# Mutating a nanobody against a Microvirga antitoxin-domain protein

The target is the Antitoxin Xre/MbcA/ParS-like toxin-binding domain-containing protein from Microvirga.

Target sequence: MPLNGSDREFTPYTAEKVDPLVDQAITHLERQIEQLRSLKGATPEIAMVIGKAHEIFGDLGALWLVRQNQVLQARPLDLIAQGKTDQVLQLLGQIEYGVYV

Starting nanobody, numbered sequentially along the chain: QVQLQESGGGLVQAGDSLRLSCTTSGSIDGILWTGWFRQAPGEEREFGASILGGGSLRYADSVKGRFTISRDNAKNTVYLQMNSLKAEDTAVYYCAALKLPDADTFALKLYWGQGTQVTVSS

Computed backbone of the complex, before any changes:
């Protein structure tokens, strides 16, 4: 679509049509921000995992806890809530020492 | 995409010191940690030392107190200072870098250098 539309009466992309797509992306990011905020005031168990993830990933460490992880097939935070913190720490240790990546 | 170049290996006597260098180049954005592994003849490659993404240092128990890892960010270079070398430190030393090419999925990739030989004779 090389032309923005005057003599063919169609423009496939207008602000009206794309603003909802931008809003959808914003909404997805806002959900991630809210999940991150929920980590504040962490229990000692969650705080330990946050600290370990920060040691490994730096500033991305807390984000790692709330994102779907392909190796764990879950968010790390959800496994912690299920009492499976040992699996989360095992993966972090593997990454930390370059054993399984 | 990421190239790792080791240097500084050689033949030394037990008790001597040696400093290895690893220079990273190419697509270096997203490197989370850089470290050293080593492989003795007939053995599996094993972890030696690393600088983690948060800046913390890690060492294998066999090298703690003798080896020091450090970084010069201006030169994109990581150093391994090896003191009080022992015959059992004889190995090919490999630089490795863990890179995060995609933060959305936390996909990780480990890059390796060609290795530099360290031989410690008694």
């Amino acid at each position: 679509m090389p032309l923005n539309g005057s003599d063919r009466e169609f423009t496939p992309y207008t602000a009206e049509k794309v603003d909802p797509l931008v809003d959808q992306a914003i909404t997805h990011l806002e959900r991630q921000i809210e999940q991150l905020r929920s980590l504040k005031g962490a229990t000692p168990e969650i705080a330990m995992v946050i600290g370990k993830a920060h040691e490994i990933f730096g500033d991305l460490g807390a984000l790692w806890l709330v994102r779907q992880n392909q190796v764990l097939q879950a968010r790390p935070l959800d496994l912690i809530a299920q009492g499976k913190t040992d699996q989360v720490l095992q993966l972090l240790g593997q990454i930390e020492y370059g054993v399984y990546v | 995409q990421v190239q790792l170049q080791e240097s500084g290996g050689g033949l030394v006597q037990a008790g001597d010191s040696l400093r290895l260098s690893c220079t990273t180049s190419g697509s270096i954005d997203g490197i989370l940690w850089t470290g050293w592994f080593r492989q003795a003849p007939g053995e599996e490659r094993e972890f030696g030392a690393s600088i983690l993404g948060g800046g913390s240092l890690r060492y294998a128990d066999s090298v703690k107190g003798r080896f020091t890892i450090s970084r010069d960010n201006a030169k994109n270079t990581v150093y391994l200072q090896m003191n009080s070398l022992k015959a059992e430190d004889t190995a090919v030393y490999y630089c490795a870098a863990l890179k995060l090419p995609d933060a959305d999925t936390f996909a990780l990739k480990l890059y390796w250098g060609q290795g530099t030989q360290v031989t410690v004779s008694s």

All structures and binding effects described here are computed, not measured in a laboratory.

## Round 1: L57->T

Mutant L57->T shows enhanced predicted binding over the starting design. The start has no reliable pose, whereas the mutant settles against the target. Yet T57, a small polar residue in CDR2, makes no steady contact, so the contacts do not explain the gain. This mutant becomes the current lead.

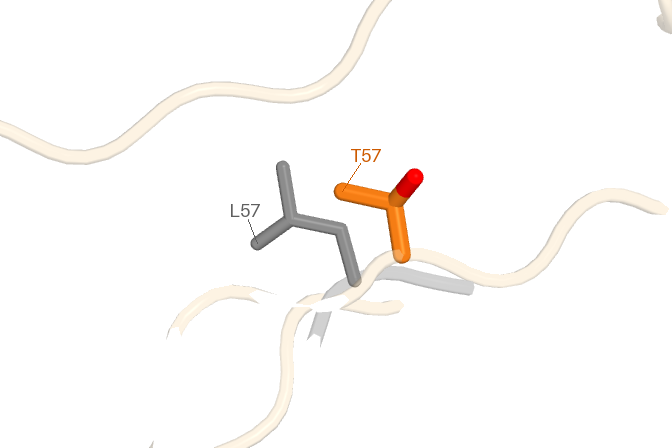
L57->T, with the old side chain gray and the new one orange; target residues, blue in these close-ups, are too distant to appear here. Here and below, any dashes link polar atoms that lie close in one sampled model; only those that persist from model to model count as bonds in the text.

## Round 2: G54->R

For G54->R, the prediction is essentially no effect. The CDR2 glycine has no steady partner, while arginine reaches target H54, lying against it and forming a hydrogen bond. A new contact need not be a net gain, perhaps because a flexible, charged side chain gives up freedom and hydration to make it. The lead stays.

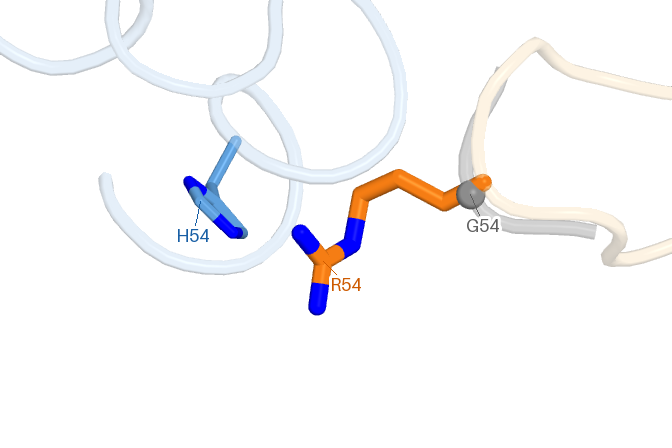
G54->R with target H54.

## Round 3: G54->R + R58->K + L110->Q

This combination, compared with the current lead, is predicted to preserve affinity. In CDR2, R54 again meets target H54. Binder R58 forms salt bridges with target E55 and E96 and rests on E96 and Y97, despite the like charge of target K52 nearby. Lysine keeps both bridges but loses the packing on E96.

In CDR3, L110 leans on target V101, whereas glutamine only grazes target G98 and Y100. Binder L98 also loses V101, while binder F37 and L108 pick up target G98 and Y100, respectively. Gains and losses may cancel, and nothing is carried forward.

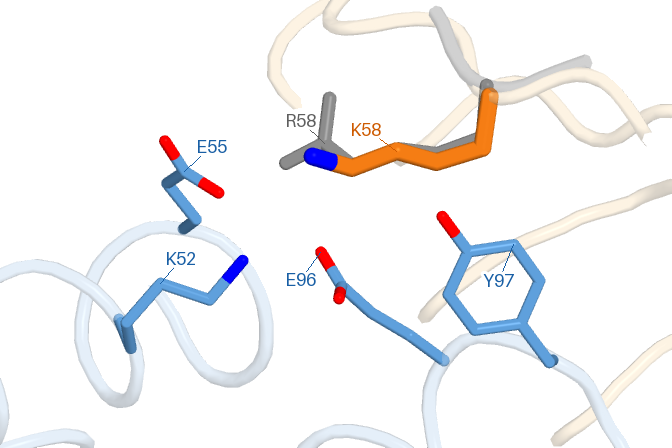
R58->K with target K52, E55, E96 and Y97.

## Round 4: D104->N + F106->L + L108->F

The mutant's predicted binding is greatly diminished, with no dependable pose. In the lead, these CDR3 residues all engage the target. D104 forms a salt bridge and a backbone hydrogen bond with R67, F106 nestles against F57, L60, L63, W64 and R67, and L108 covers I95 and V101. The mutations remove a charge, shrink one hydrophobic side chain and enlarge another, so the blame cannot be assigned.

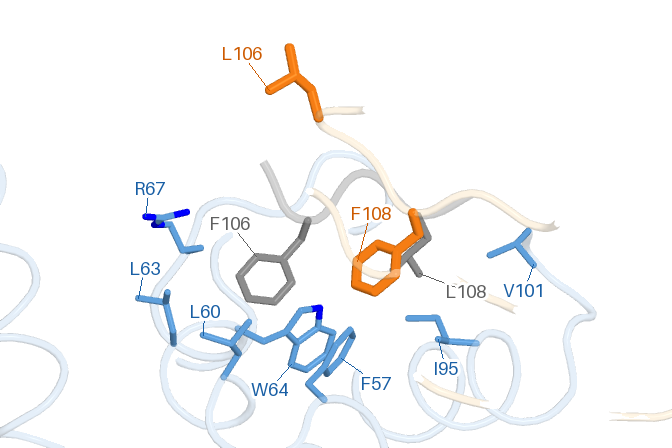
F106->L + L108->F laid onto the earlier pose, with target F57, L60, L63, W64, R67, I95 and V101.

## Round 5: R58->K

R58->K alone is predicted to be unfavorable. The model no longer places the nanobody with confidence. Since the charge is unchanged, arginine's broad, flat guanidinium group may suit target E55, E96 and Y97 better than lysine's compact amine. Round 3 suggests that accompanying mutations can mask the cost.

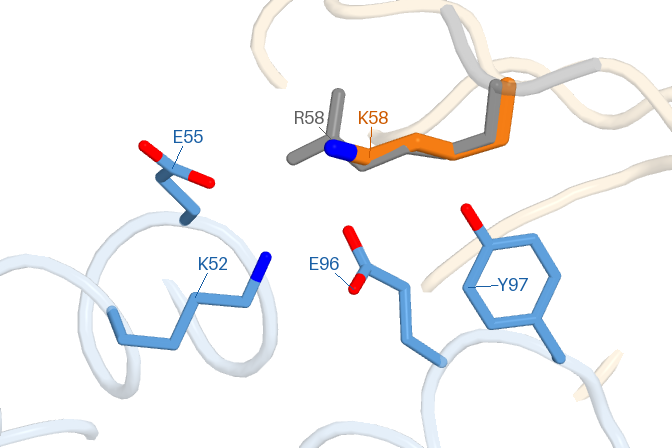
R58->K with target K52, E55, E96 and Y97.

## Round 6: A107->P

Compared with the current lead, A107->P is predicted to reduce affinity sharply. A107 has no steady target contact, yet the mutant loses its well-defined pose. Proline restricts the backbone and, in this version of CDR3, may misplace the neighboring F106 and L108. The lead keeps alanine.

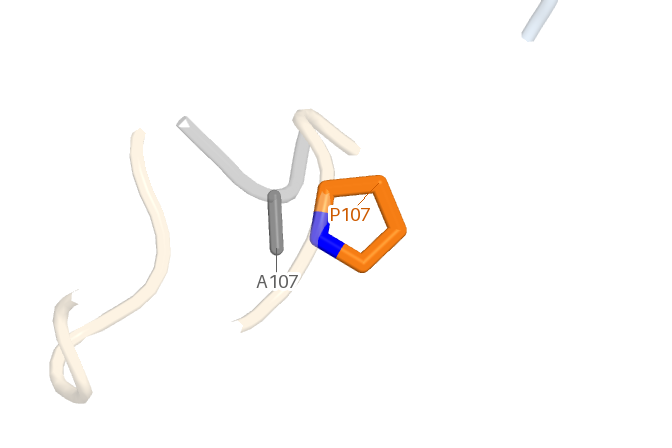
A107->P laid onto the earlier pose, with no target residue near enough to draw.

## Round 7: G54->R + R58->K + D104->E

Predicted binding is preserved in this mutant. R54 hydrogen-bonds to target H54 and lies against both it and E55. K58 retains the salt bridge to target E96 and the packing on Y97, but loses the bridge to E55. The longer E104 still pairs with target R67, without the backbone hydrogen bond. R54 may be offsetting the lysine, as it may in round 3. The lead is unchanged.

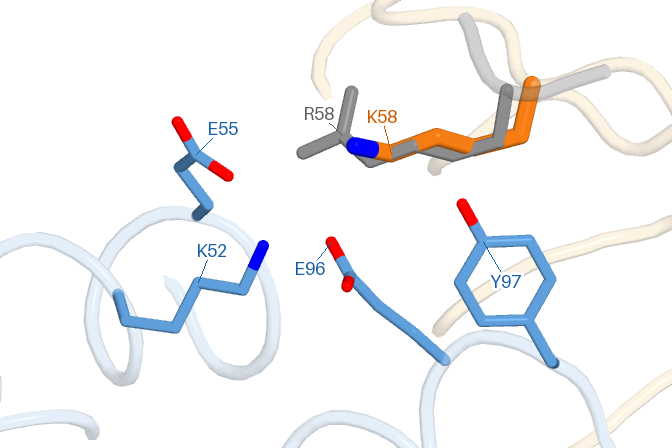
R58->K with target K52, E55, E96 and Y97.

## Round 8: I28->T + G54->R + D104->E

The predicted effect is favorable. CDR1 position 28 has no steady contact with either side chain. R54 adds packing on target H54, while E104 keeps the backbone hydrogen bond to target R67 but loses the salt bridge. Relative to round 7, this design both retains R58 and adds T28, so neither can take sole credit. All three mutations enter the lead.

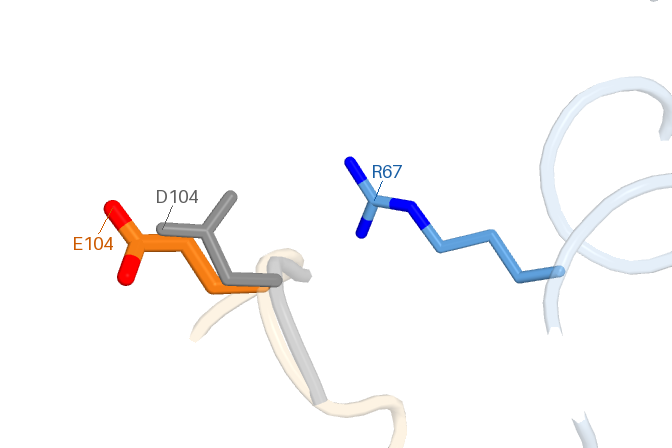
D104->E with target R67.

## Round 9: T105->I + F106->Y + L110->Y

Against the current lead, this set is predicted to reduce affinity severely. No convincing pose remains. T105 has no steady partner in the lead, but F106 occupies the hydrophobic patch around target W64, and L110 touches target V101. Tyrosine's hydroxyl could be costly to bury at position 106, although the branched I105 or bulky Y110 could also disturb CDR3.

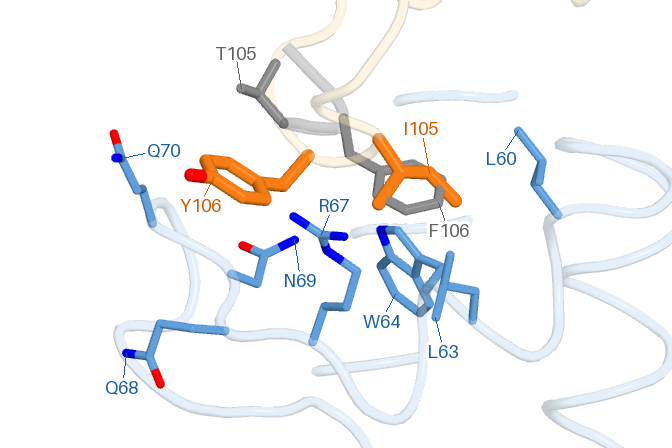
F106->Y + T105->I with target L60, L63, W64, R67, Q68, N69 and Q70.

## Round 10: P101->L + A107->P + L110->Q

This mutant shows greatly enhanced predicted binding. CDR3 positions 101 and 107 have no steady contact before or after, and Q110 trades packing on target V101 for a faint touch on target G98. Meanwhile, the unmutated binder L100 now rests on target F57.

The proline that is so damaging in round 6 is accommodated here. Removing one proline while adding another may reshape the loop and bring L100 into reach, but the lead has also changed since then, and no mutation is isolated. All three are carried forward.

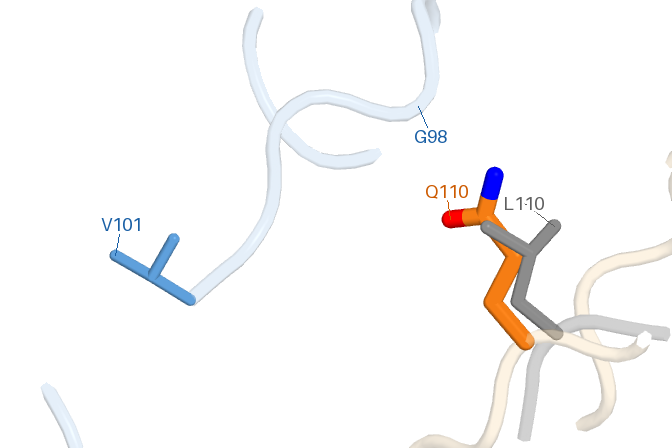
L110->Q with target G98 and V101.

## Round 11: R58->K

On the new lead, R58->K is predicted to be unfavorable. Lysine keeps the salt bridges to target E55 and E96 and the packing on E96 and Y97, so lost partners do not explain the result. Arginine may simply make the same contacts with better geometry, and it stays.

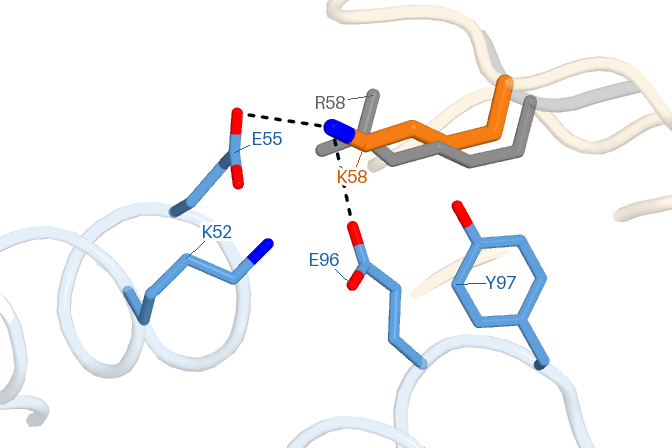
R58->K with target K52, E55, E96 and Y97.

## Round 12: L100->I

L100->I, compared with the current lead, is predicted to reduce affinity. Leucine sits against target F57, whereas isoleucine loses that contact and merely brushes target L60. The two are isomers, but isoleucine branches closer to the backbone, which suggests that shape matters here as well as hydrophobicity. Leucine is retained.

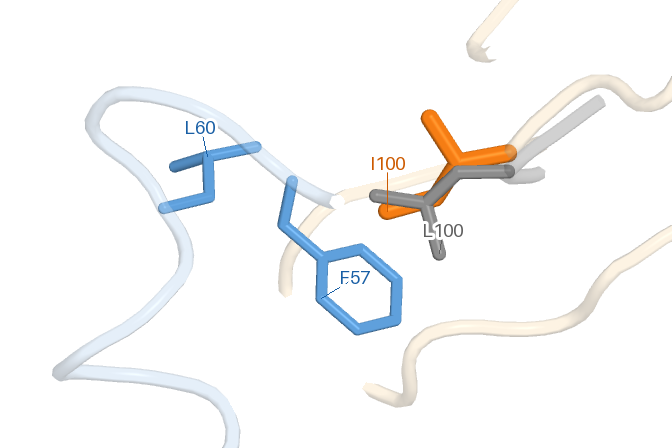
L100->I with target F57 and L60.

## Round 13: T34->M + G53->A + R58->K

Predicted binding is diminished in this mutant. Position 34 in CDR1 and position 53 in CDR2 make no steady contact in either form. K58 holds on to target E96 and Y97 but loses the salt bridge to E55. The drop agrees with the results for R58->K alone, though the other mutations may contribute. None is kept.

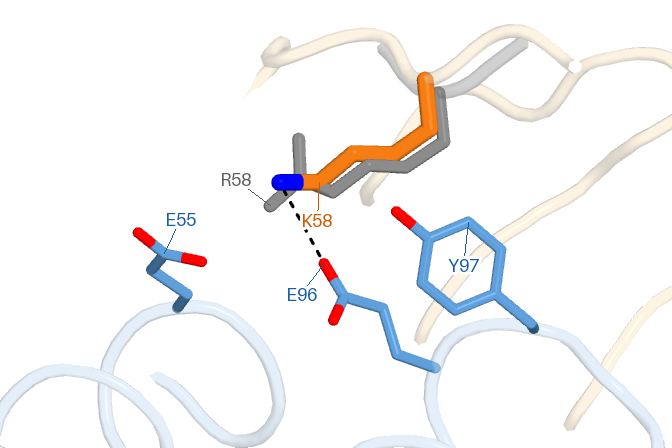
R58->K with target E55, E96 and Y97.

## Round 14: W33->T + T34->M + R58->K

The prediction here is no appreciable effect. In CDR1, W33 hydrogen-bonds to the backbone of target I95 and E96 and lies on E96 and G98. The smaller threonine keeps only the I95 bond and the G98 contact. M34 has no steady partner, and K58 retains only its packing on target Y97.

Other binder residues appear to compensate: L32 meets target I95, F37 meets V99, and S50 hydrogen-bonds to the E96 backbone. Tryptophan is therefore replaceable in this combination, but the lead stands.

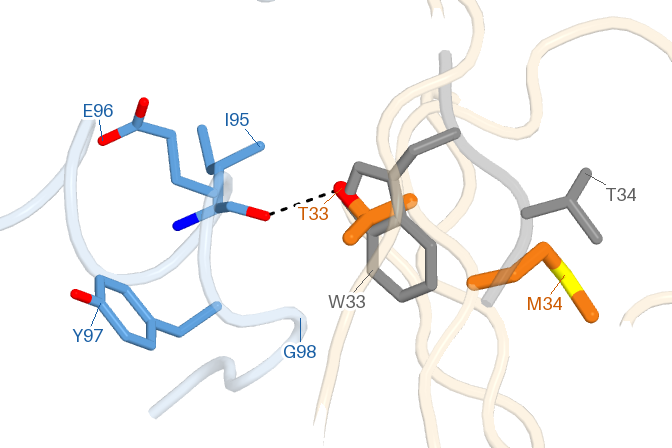
W33->T + T34->M with target I95, E96, Y97 and G98.

## Round 15: L98->F + F106->L + L108->V

Relative to the current lead, these mutations are predicted to weaken affinity greatly. The pose becomes unreliable. In the lead's CDR3, L98 and L108 both contact target I95, L108 also reaches target Y100, and F106 covers the W64 patch. All three replacements are hydrophobic, so the likely problem is fit: F98 may crowd the surface while L106 and V108 leave gaps.

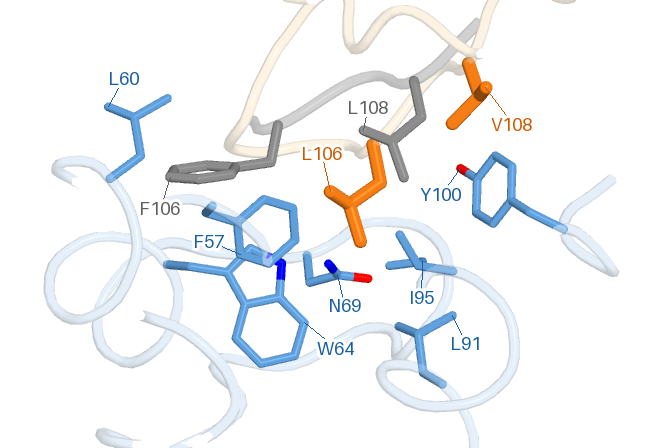
F106->L + L108->V with target F57, L60, W64, N69, L91, I95 and Y100.

## Round 16: L98->Y + F106->P + L108->T

The mutant's predicted binding falls steeply, again without a trustworthy pose. Tyrosine and threonine bring hydroxyl groups to positions that rest on the nonpolar target I95. Proline removes the aromatic ring from the W64 patch and constrains the backbone next to binder P107. Any of these could be responsible.

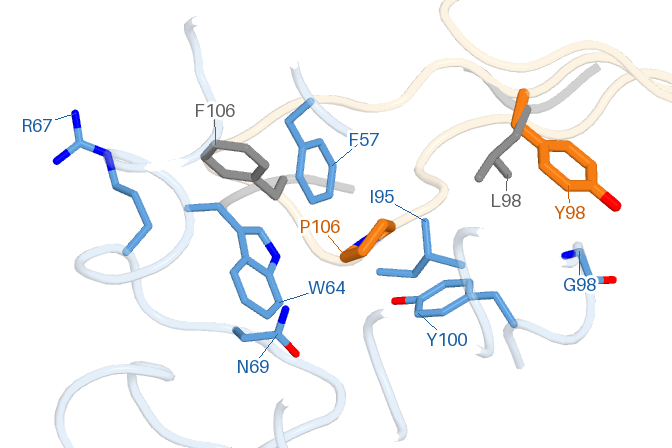
F106->P + L98->Y laid onto the earlier pose, with target F57, W64, R67, N69, I95, G98 and Y100.

## Round 17: L100->H + L108->F + Q110->R

This trio is predicted to be strongly unfavorable. The model cannot settle on a pose. Histidine puts a polar ring where leucine meets target F57, and phenylalanine adds bulk against target I95 and Y100. Arginine adds charge where glutamine only skims target G98. F106 is unchanged, so keeping it is evidently not enough.

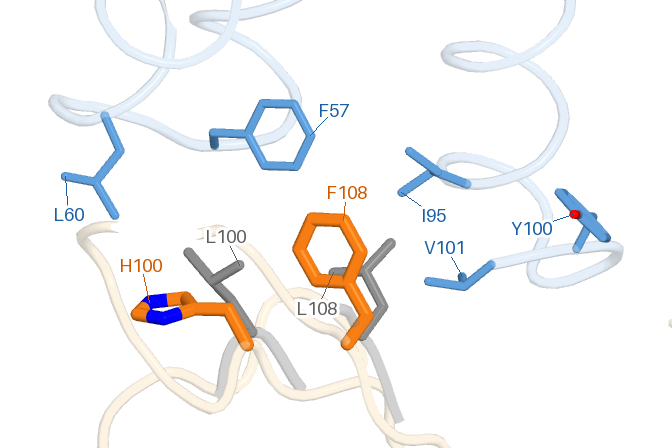
L108->F + L100->H with target F57, L60, I95, Y100 and V101.

## Round 18: L52->I + L100->H + F106->L

Compared with the current lead, this combination is predicted to reduce affinity sharply. No reliable pose emerges. CDR2 residue L52 only lightly touches target E55 and I56, whereas binder L100 and F106 both press on target F57. Disturbing that shared hydrophobic contact is a plausible cause, although I52 cannot be excluded.

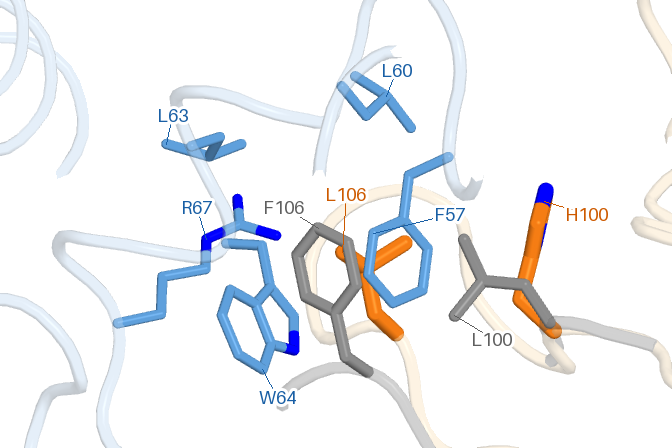
F106->L + L100->H with target F57, L60, L63, W64 and R67.

## The resulting design

The best design is the lead from round 10, carrying I28->T + G54->R + L57->T + P101->L + D104->E + A107->P + L110->Q. Its predicted binding is far better than that of the start, with moderate confidence in the modelled interface.

Final sequence: QVQLQESGGGLVQAGDSLRLSCTTSGSTDGILWTGWFRQAPGEEREFGASILGRGSTRYADSVKGRFTISRDNAKNTVYLQMNSLKAEDTAVYYCAALKLLDAETFPLKQYWGQGTQVTVSS

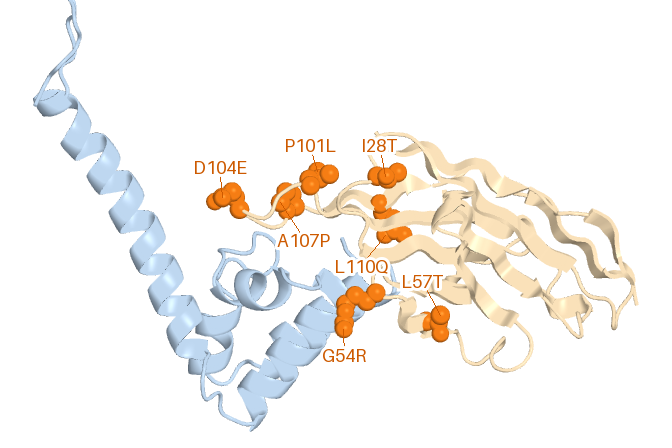
The final complex, with the target pale blue, the binder pale orange and side chains that differ from the start as orange spheres.

## What this target wants from a binder

The predictions favor closely fitted hydrophobic side chains on two patches. On the helical surface formed by target F57, L60, L63 and W64, binder F106 is central, with L32 and L100 on F57. Binder A103 touches L60 and makes a backbone hydrogen bond to the adjacent target R67. On the second patch, binder L98 and L108 cover target I95, and L108 extends to Y100. Every variant altering position 98, 106 or 108 fares far worse, although none is changed alone.

At target E55, E96 and Y97, the predictions favor arginine at binder position 58. Nearby, W33 hydrogen-bonds to the target backbone, and framework residues F37 and F47 rest on target G98 and Y97. Binder R54 reaches target H54 but offers no predicted gain by itself.

The changes to avoid are lysine at 58, isoleucine at 100, and combinations that resize CDR3's hydrophobic contact residues or make them polar. The predicted gains all involve positions without steady target contact, and proline at 107 fares very differently in two settings, so such positions are best judged together with the surrounding loop.